The starting design is a nanobody that sits against strands and neighbouring loops of a peptidase A2 domain-containing protein from an Acidobacteriota bacterium. All structures here, and all gains or losses in binding, are computed rather than measured.

Target: MAEQLTFDVKHIYPDDVDGITLEVILISGTTSTRTKAKLDCGADHCIFSREVGLKLGIDIESGLPKRMSSLTGTLDTFGHEITIQVAGIALHSVVYFAKHAGLPRNLLGRHGCIRQMFVGLVDYDNTLYLSPYSR

Starting nanobody: QVQLVETGGGLVQPGGSLRLSCTASGFDSNVFLTTWYRQAPGKQRELVAVIDLGFRYENYTDSVRGRFTISRDNTKNMVYLQMNSLKPEDTAVYYCNVYKPNSWGQGTQVTVSS

Predicted starting complex, target first:
Amino acid sequence: MAEQLTFDVKHIYPDDVDGITLEVILISGTTSTRTKAKLDCGADHCIFSREVGLKLGIDIESGLPKRMSSLTGTLDTFGHEITIQVAGIALHSVVYFAKHAGLPRNLLGRHGCIRQMFVGLVDYDNTLYLSPYSR
Amino acid sequence: QVQLVETGGGLVQPGGSLRLSCTASGFDSNVFLTTWYRQAPGKQRELVAVIDLGFRYENYTDSVRGRFTISRDNTKNMVYLQMNSLKPEDTAVYYCNVYKPNSWGQGTQVTVSS
């Protein structure tokens, strides 16, 4: 018996070294900003640059502190409640903004993004399929 | 309609404990995130704690880490904030948020005073 999933959204991403990228809209209160982020199922959290948080009018350091560890070092962040719109899907999330400038890329991770969706990936075709999670 | 009711606040001495409850109704089953905020007089509302459904991931602001514990009982649709070793600076109205940003109940007052 074959396994099947049905998806609401089909997204074609660029065939380049930046990976599986999407345009997202982040919303805090009445302020929003559009940016690009990489879908990263190896990331536990959604992590965005300090600059993006400043565009949202956020007092970044007032959020929930989180020190992220990786193979390349540590990253200090602060978590804020954010609505993420990705591919027309609205997600209620806590997004972590970097304390310092210079974050090389924004990430859509497991908590606050991937775990709230059905996700299908056909990477040879640069194709991502998305739906809100429903049971 | 979605309804949020915060309870469990009160007057307590420094060093005391309180357990706040957040009851939520009118949701479908797709609640992924619960947060607690607090607002002290003359200050802006601050995010205090978060729990993410699934792996029970939780995080806290530094001023409460190690003293407060957020938890969720999915069978009762209830979220709790256990507050231990309370300090005067914890005095605030506490709000929960379950479904979407900017959707709060009436809050519950916590006052820590001798």
């Amino acid at each position: 018996m074959a396994e099947q999933l049905t998806f609401d959204v089909k997204h074609i991403y660029p065939d380049d070294v930046d990976g599986i990228t999407l345009e997202v809209i982040l919303i805090s209160g009445t302020t929003s900003t559009r940016t690009k982020a990489k879908l990263d199922c190896g990331a536990d959290h959604c992590i965005f640059s300090r600059e993006v948080g400043l565009k949202l009018g956020i007092d970044i350091e007032s959020g929930l502190p989180k020190r992220m560890s990786s193979l390349t070092g540590t990253l200090d962040t602060f978590g804020h409640e954010i609505t993420i719109q990705v591919a027309g899907i609205a997600l209620h999330s806590v997004v972590y903004f970097a304390k310092h400038a210079g974050l090389p890329r924004n990430l859509l991770g497991r908590h606050g993004c991937i775990r709230q969706m059905f996700v299908g990936l056909v990477d040879y075709d640069n194709t991502l399929y998305l739906s809100p999670y429903s049971r | 309609q979605v309804q949020l009711v915060e309870t469990g606040g009160g007057l307590v001495q420094p060093g005391g404990s309180l357990r706040l409850s957040c009851t939520a109704s009118g949701f479908d089953s797709n609640v992924f995130l619960t947060t607690w905020y607090r607002q002290a007089p003359g200050k802006q509302r601050e995010l205090v704690a978060v729990i993410d459904l699934g792996f029970r991931y939780e995080n806290y602001t530094d001023s409460v880490r190690g003293r407060f514990t957020i938890s969720r009982d999915n069978t009762k649709n209830m979220v709790y904030l256990q507050m231990n070793s309370l300090k005067p600076e914890d005095t605030a109205v506490y709000y929960c948020n379950v479904y979407k940003p900017n959707s709060w109940g009436q809050g519950t007052q916590v006052t820590v005073s001798s």

Numbering runs sequentially along each chain, not by an antibody scheme. In CDR1, F32 rests on target Q116 and Y133, and L33 on target H92, S93 and V94. In CDR2, Y57 and N59 both hydrogen-bond to target Y96. CDR3 meets target H92, while framework Y37 hydrogen-bonds to target E81. Each trial alters the parent, the best design so far, and only improvements are carried forward.

What follows from F to N at position 32 and F to S at position 55?

Prediction: Predicted affinity holds about level, and the parent stays. Packing disappears from position 32 onto target Q116 and Y133, and from CDR2 position 55 onto target R110 and H111. Both rings therefore seem dispensable here.

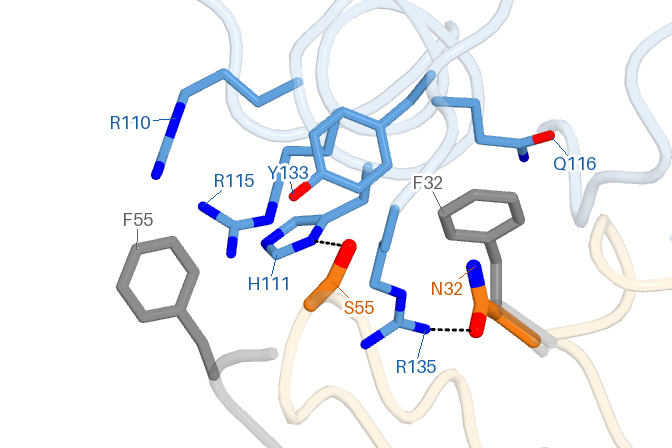
F to N at position 32 and F to S at position 55, with old side chains gray, new ones orange and target residues, including H111 and Y133, blue. Dashes in these pictures mark polar contacts in a single prediction; the text follows the consensus of the predictions, so the two can differ.

How do N to K at position 59 and Y to K at position 99 fare?

Prediction: The modelled interaction gets much weaker, with no reliable placement. N59 had hydrogen-bonded to target Y96 and the P65 backbone, a bridge that a long, charged lysine probably cannot reproduce. The CDR3 substitution may also contribute.

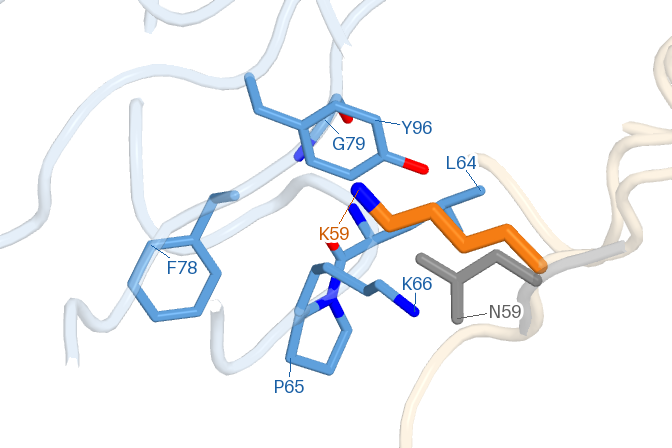
N to K at position 59, overlaid on the parent's pose near target L64, P65 and Y96.

What about Y to M at position 57 and N to F at position 59?

Prediction: Predicted affinity falls sharply, and the binding geometry becomes uncertain. Both substitutions remove polar groups that bonded to target Y96, suggesting that hydrophobic bulk is not enough here.

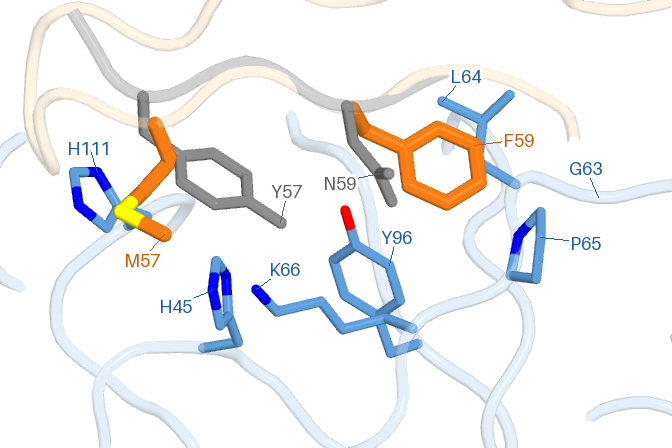
Y to M at position 57 and N to F at position 59, overlaid on the parent's pose around target Y96.

What happens with F to W at position 32, L to N at 33, Y to W at 57 and Y to R at 99?

Prediction: The modelled interaction weakens greatly, leaving no dependable pose. Tryptophan lacks the hydroxyl Y57 offered target Y96, and asparagine may cover target V94 less well than L33. No single cause is isolated.

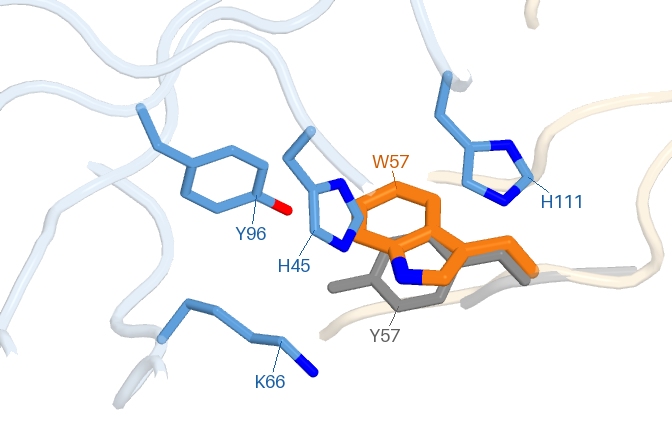
Y to W at position 57, overlaid on the parent's pose near target Y96 and H111.

How does CDR2 respond to D to K at position 52 and L to D at position 53?

Prediction: Predicted affinity drops steeply, and the nanobody cannot be placed reliably. D52 had hydrogen-bonded to target H111, which a longer, oppositely charged side chain may prevent. L53 only grazed target R115.

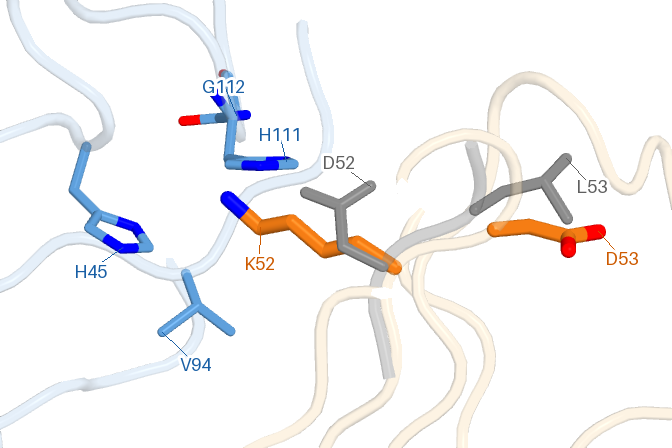
D to K at position 52 and L to D at position 53, overlaid on the parent's pose near target H111.

What comes of L to Y at position 33 and F to S at position 55?

Prediction: Predicted affinity rises, and this becomes the parent. Y33 keeps leucine's contacts with target H92, S93 and V94 and adds a hydrogen bond to target E81. S55 trades packing for a hydrogen bond to target H111, and the binder's G54 backbone bonds to target R115. Tyrosine plausibly suits a strand surface bordered by an acid, though either substitution could supply the gain.

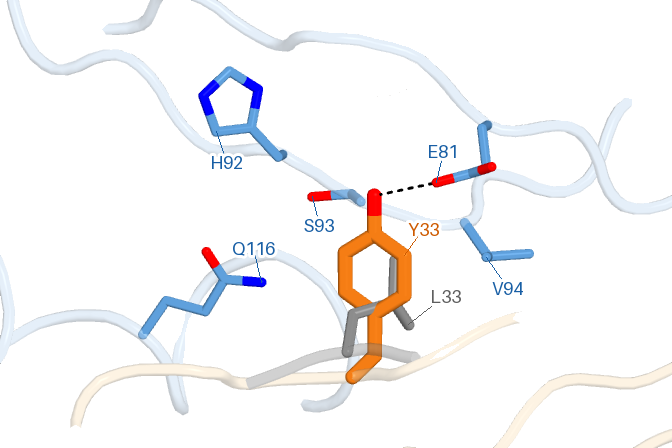
L to Y at position 33, beside target E81, H92 and V94.

What results from N to I at position 30, V to I at 31, Y to Q at 99 and K to L at 100?

Prediction: The modelled interaction gets stronger, so all four are kept. In CDR1, I30 packs against target Y133 instead of bonding to its backbone, while I31 makes no lasting contact. In CDR3, Q99 bonds to the backbone of target S93, and L100 meets target H92. Binder Y33 shifts from target E81 toward H111 and G112. The added hydrophobic contacts may explain the gain.

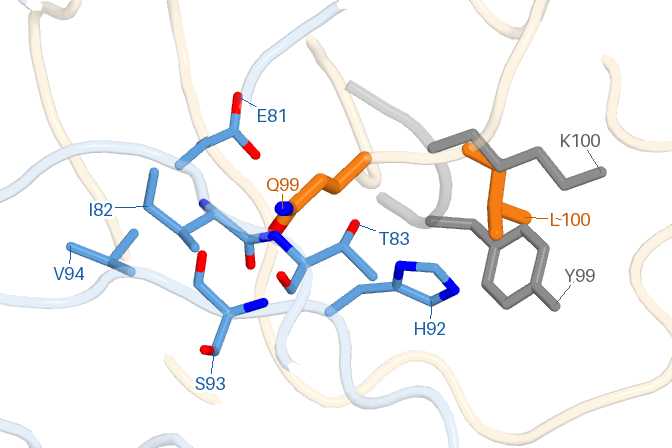
Y to Q at position 99 and K to L at position 100, near target H92 and S93.

What about F to N at position 32 with R to G at position 56?

Prediction: Predicted affinity falls a long way, and no trustworthy pose emerges. Removing CDR2's positive charge near target R115 might have helped, so the contacts explain little. N32 was tolerated earlier, which casts suspicion on glycine's flexibility, although this parent may depend more on F32.

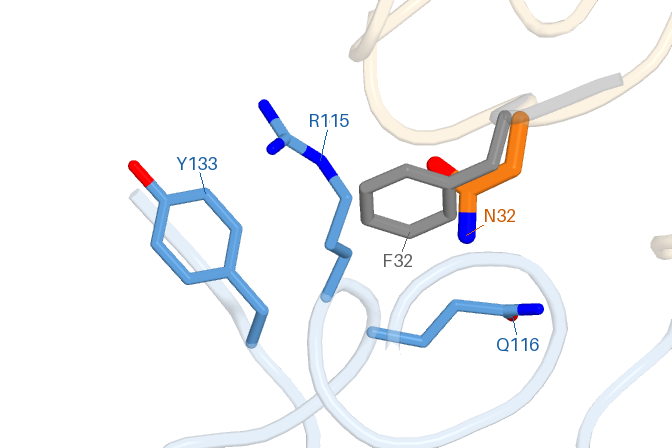
F to N at position 32, overlaid on the parent's pose near target Q116 and Y133.

How do I to P at position 30, F to E at 32, T to V at 35 and N to Y at 59 fare?

Prediction: The modelled interaction becomes far weaker, with no settled geometry. Binder I30 and F32 had covered target Y133, T35 in CDR1 had bonded to target E81, and N59 to target P65 and Y96. Disturbing any of these could matter.

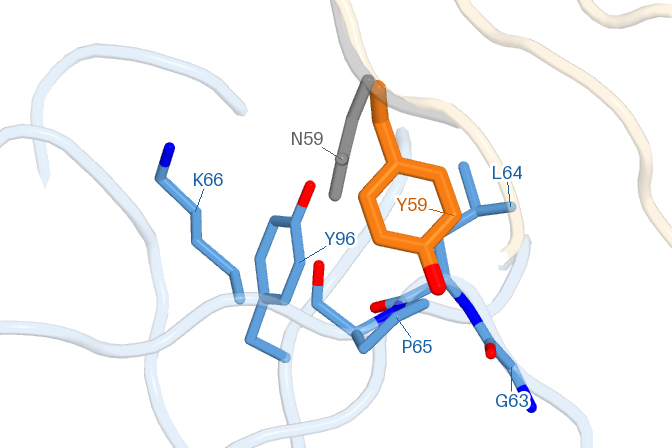
N to Y at position 59, overlaid on the parent's pose near target P65 and Y96.

What follows from F to L at position 32, R to V at 56, Y to F at 57 and N to D at 59?

Prediction: Predicted affinity falls heavily, and the pose is unreliable. F57 and D59 roughly preserve shape but lack the side-chain hydrogen-bond donors that faced target Y96 and P65, one possible cause of the loss.

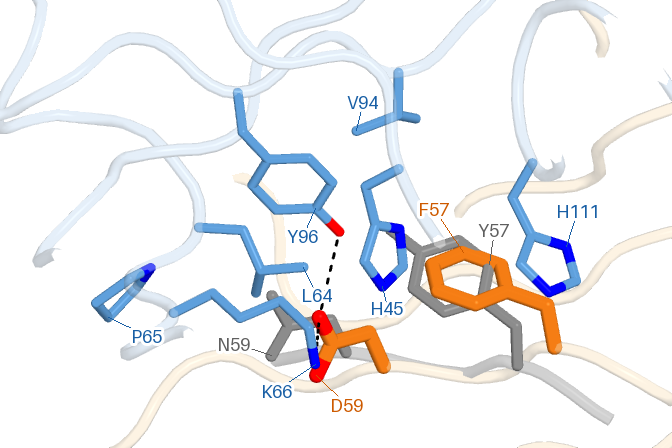
Y to F at position 57 and N to D at position 59, near target P65 and Y96.

What happens with F to T at position 32, Y to D at 33, R to A at 56 and N to R at 59?

Prediction: The modelled interaction gets much weaker, without a credible placement. D33 probably cannot match tyrosine's reach to target H111 and G112, and R59 may be too long to bridge target P65 and Y96.

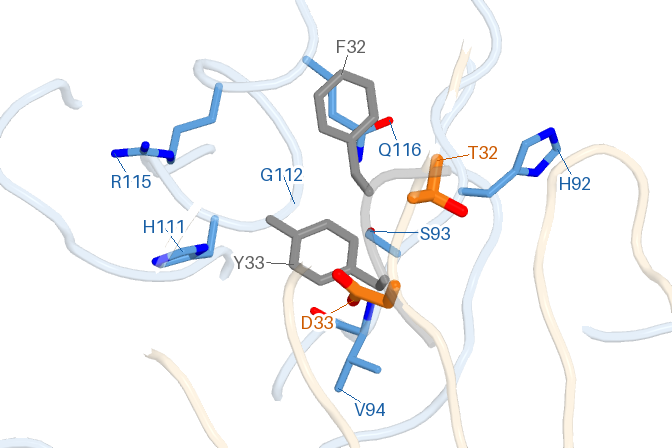
Y to D at position 33 and F to T at position 32, overlaid on the parent's pose near target H111 and Q116.

What comes of L to N at position 53 and P to N at position 101?

Prediction: Predicted affinity rises, giving a new parent. Neither position, in CDR2 and CDR3 respectively, touches the target steadily before or after. Binder Y33, however, leaves target H111 and G112, regaining its bond to target E81 and its packing against H92. The benefit may be indirect, through loop shape.

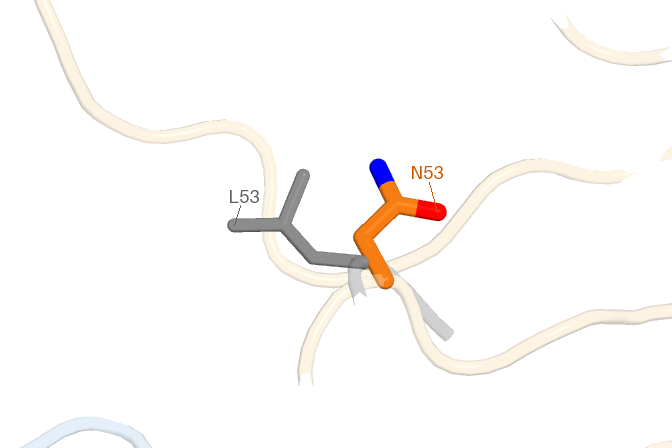
L to N at position 53, with no target residue close enough to draw.

What about I to V at position 30, F to T at 32, Y to G at 57 and L to K at 100?

Prediction: The modelled interaction weakens severely. G57 loses tyrosine's contacts with target H45, K66 and Y96. K100 loses target I82 and H92, and T32 loses target Y133, which V30 still touches. Lost packing probably outweighs the new bonds from the binder's N53 backbone.

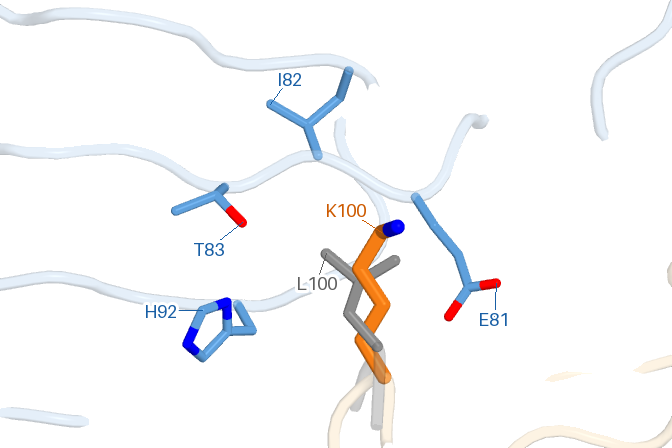
L to K at position 100, beside target E81, I82 and H92.

How do Y to R at position 57 and N to H at position 59 fare?

Prediction: Predicted affinity falls sharply. R57 forms a salt bridge with target D44 but leaves Y96 and approaches the target's positive R110. H59 still bonds to target Y96 but loses L64 and P65. The salt bridge apparently cannot repay these costs.

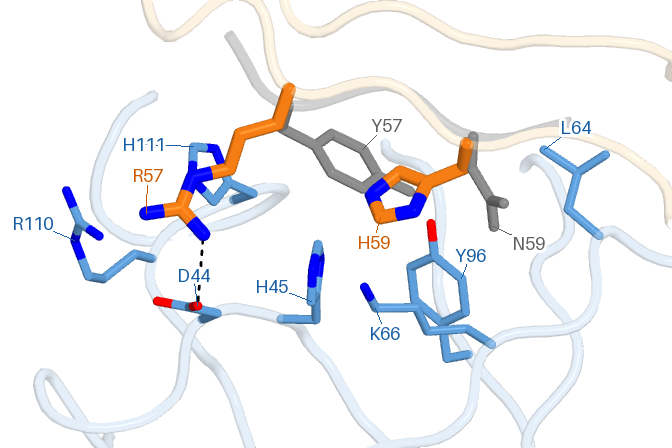
Y to R at position 57 and N to H at position 59, among target D44, Y96 and R110.

What results from F to N at position 32, Y to L at 33, D to L at 52 and N to V at 53?

Prediction: The modelled interaction gets far weaker. L33 loses the bond to target E81, and L52 moves from target H111 to V94. N32 bonds to target Q116 but loses Y133, while V53 only brushes target R115. A regained bond from binder T35 to target E81 seems insufficient compensation.

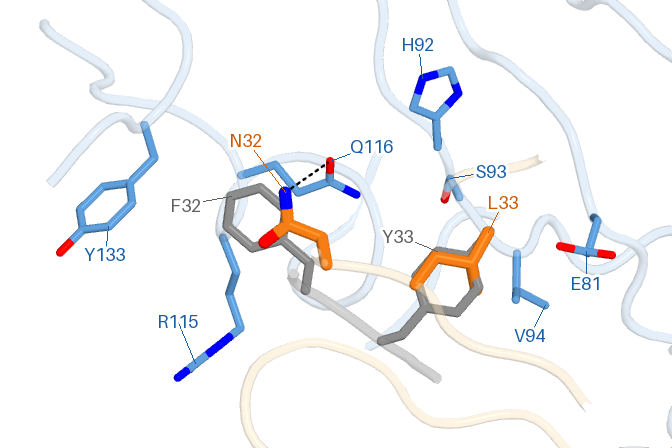
Y to L at position 33 and F to N at position 32, near target E81, Q116 and Y133.

The best design carries I30, I31, Y33, N53, S55, Q99, L100 and N101. Its predicted affinity is far above the starting design's, and its interface is confidently modelled.

Final nanobody: QVQLVETGGGLVQPGGSLRLSCTASGFDSIIFYTTWYRQAPGKQRELVAVIDNGSRYENYTDSVRGRFTISRDNTKNMVYLQMNSLKPEDTAVYYCNVQLNNSWGQGTQVTVSS

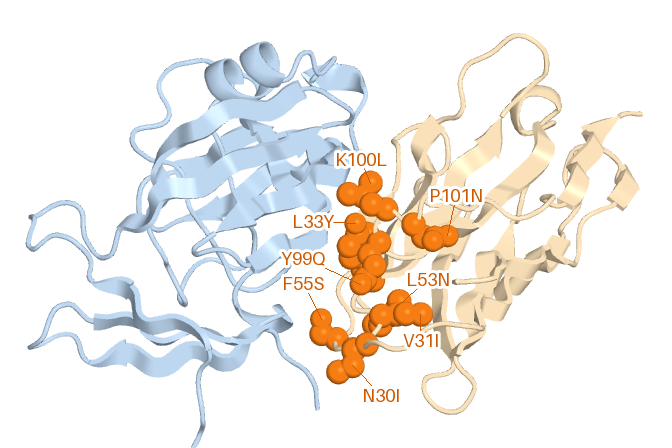
The final complex, with the target pale blue, the binder pale orange and substituted side chains as orange spheres.

The predictions favor tyrosine at binder position 57 and asparagine at 59, combining packing with hydrogen bonds around target Y96 and P65, plus aspartate at 52 against target H111. Every trial replacing one of these fared much worse, though none was changed alone. Also favored are tyrosines at binder positions 33 and 37 reaching target E81, and hydrophobic side chains at 30 and 32 against target Y133, at 47 and 50 against target L64, and at 100 against target I82 and H92. Binder positions 53, 55 and 101 accept small polar residues. The predictions argue against removing hydrogen-bond donors from 57 and 59, adding charge or bulk there, or shortening the side chain at 33.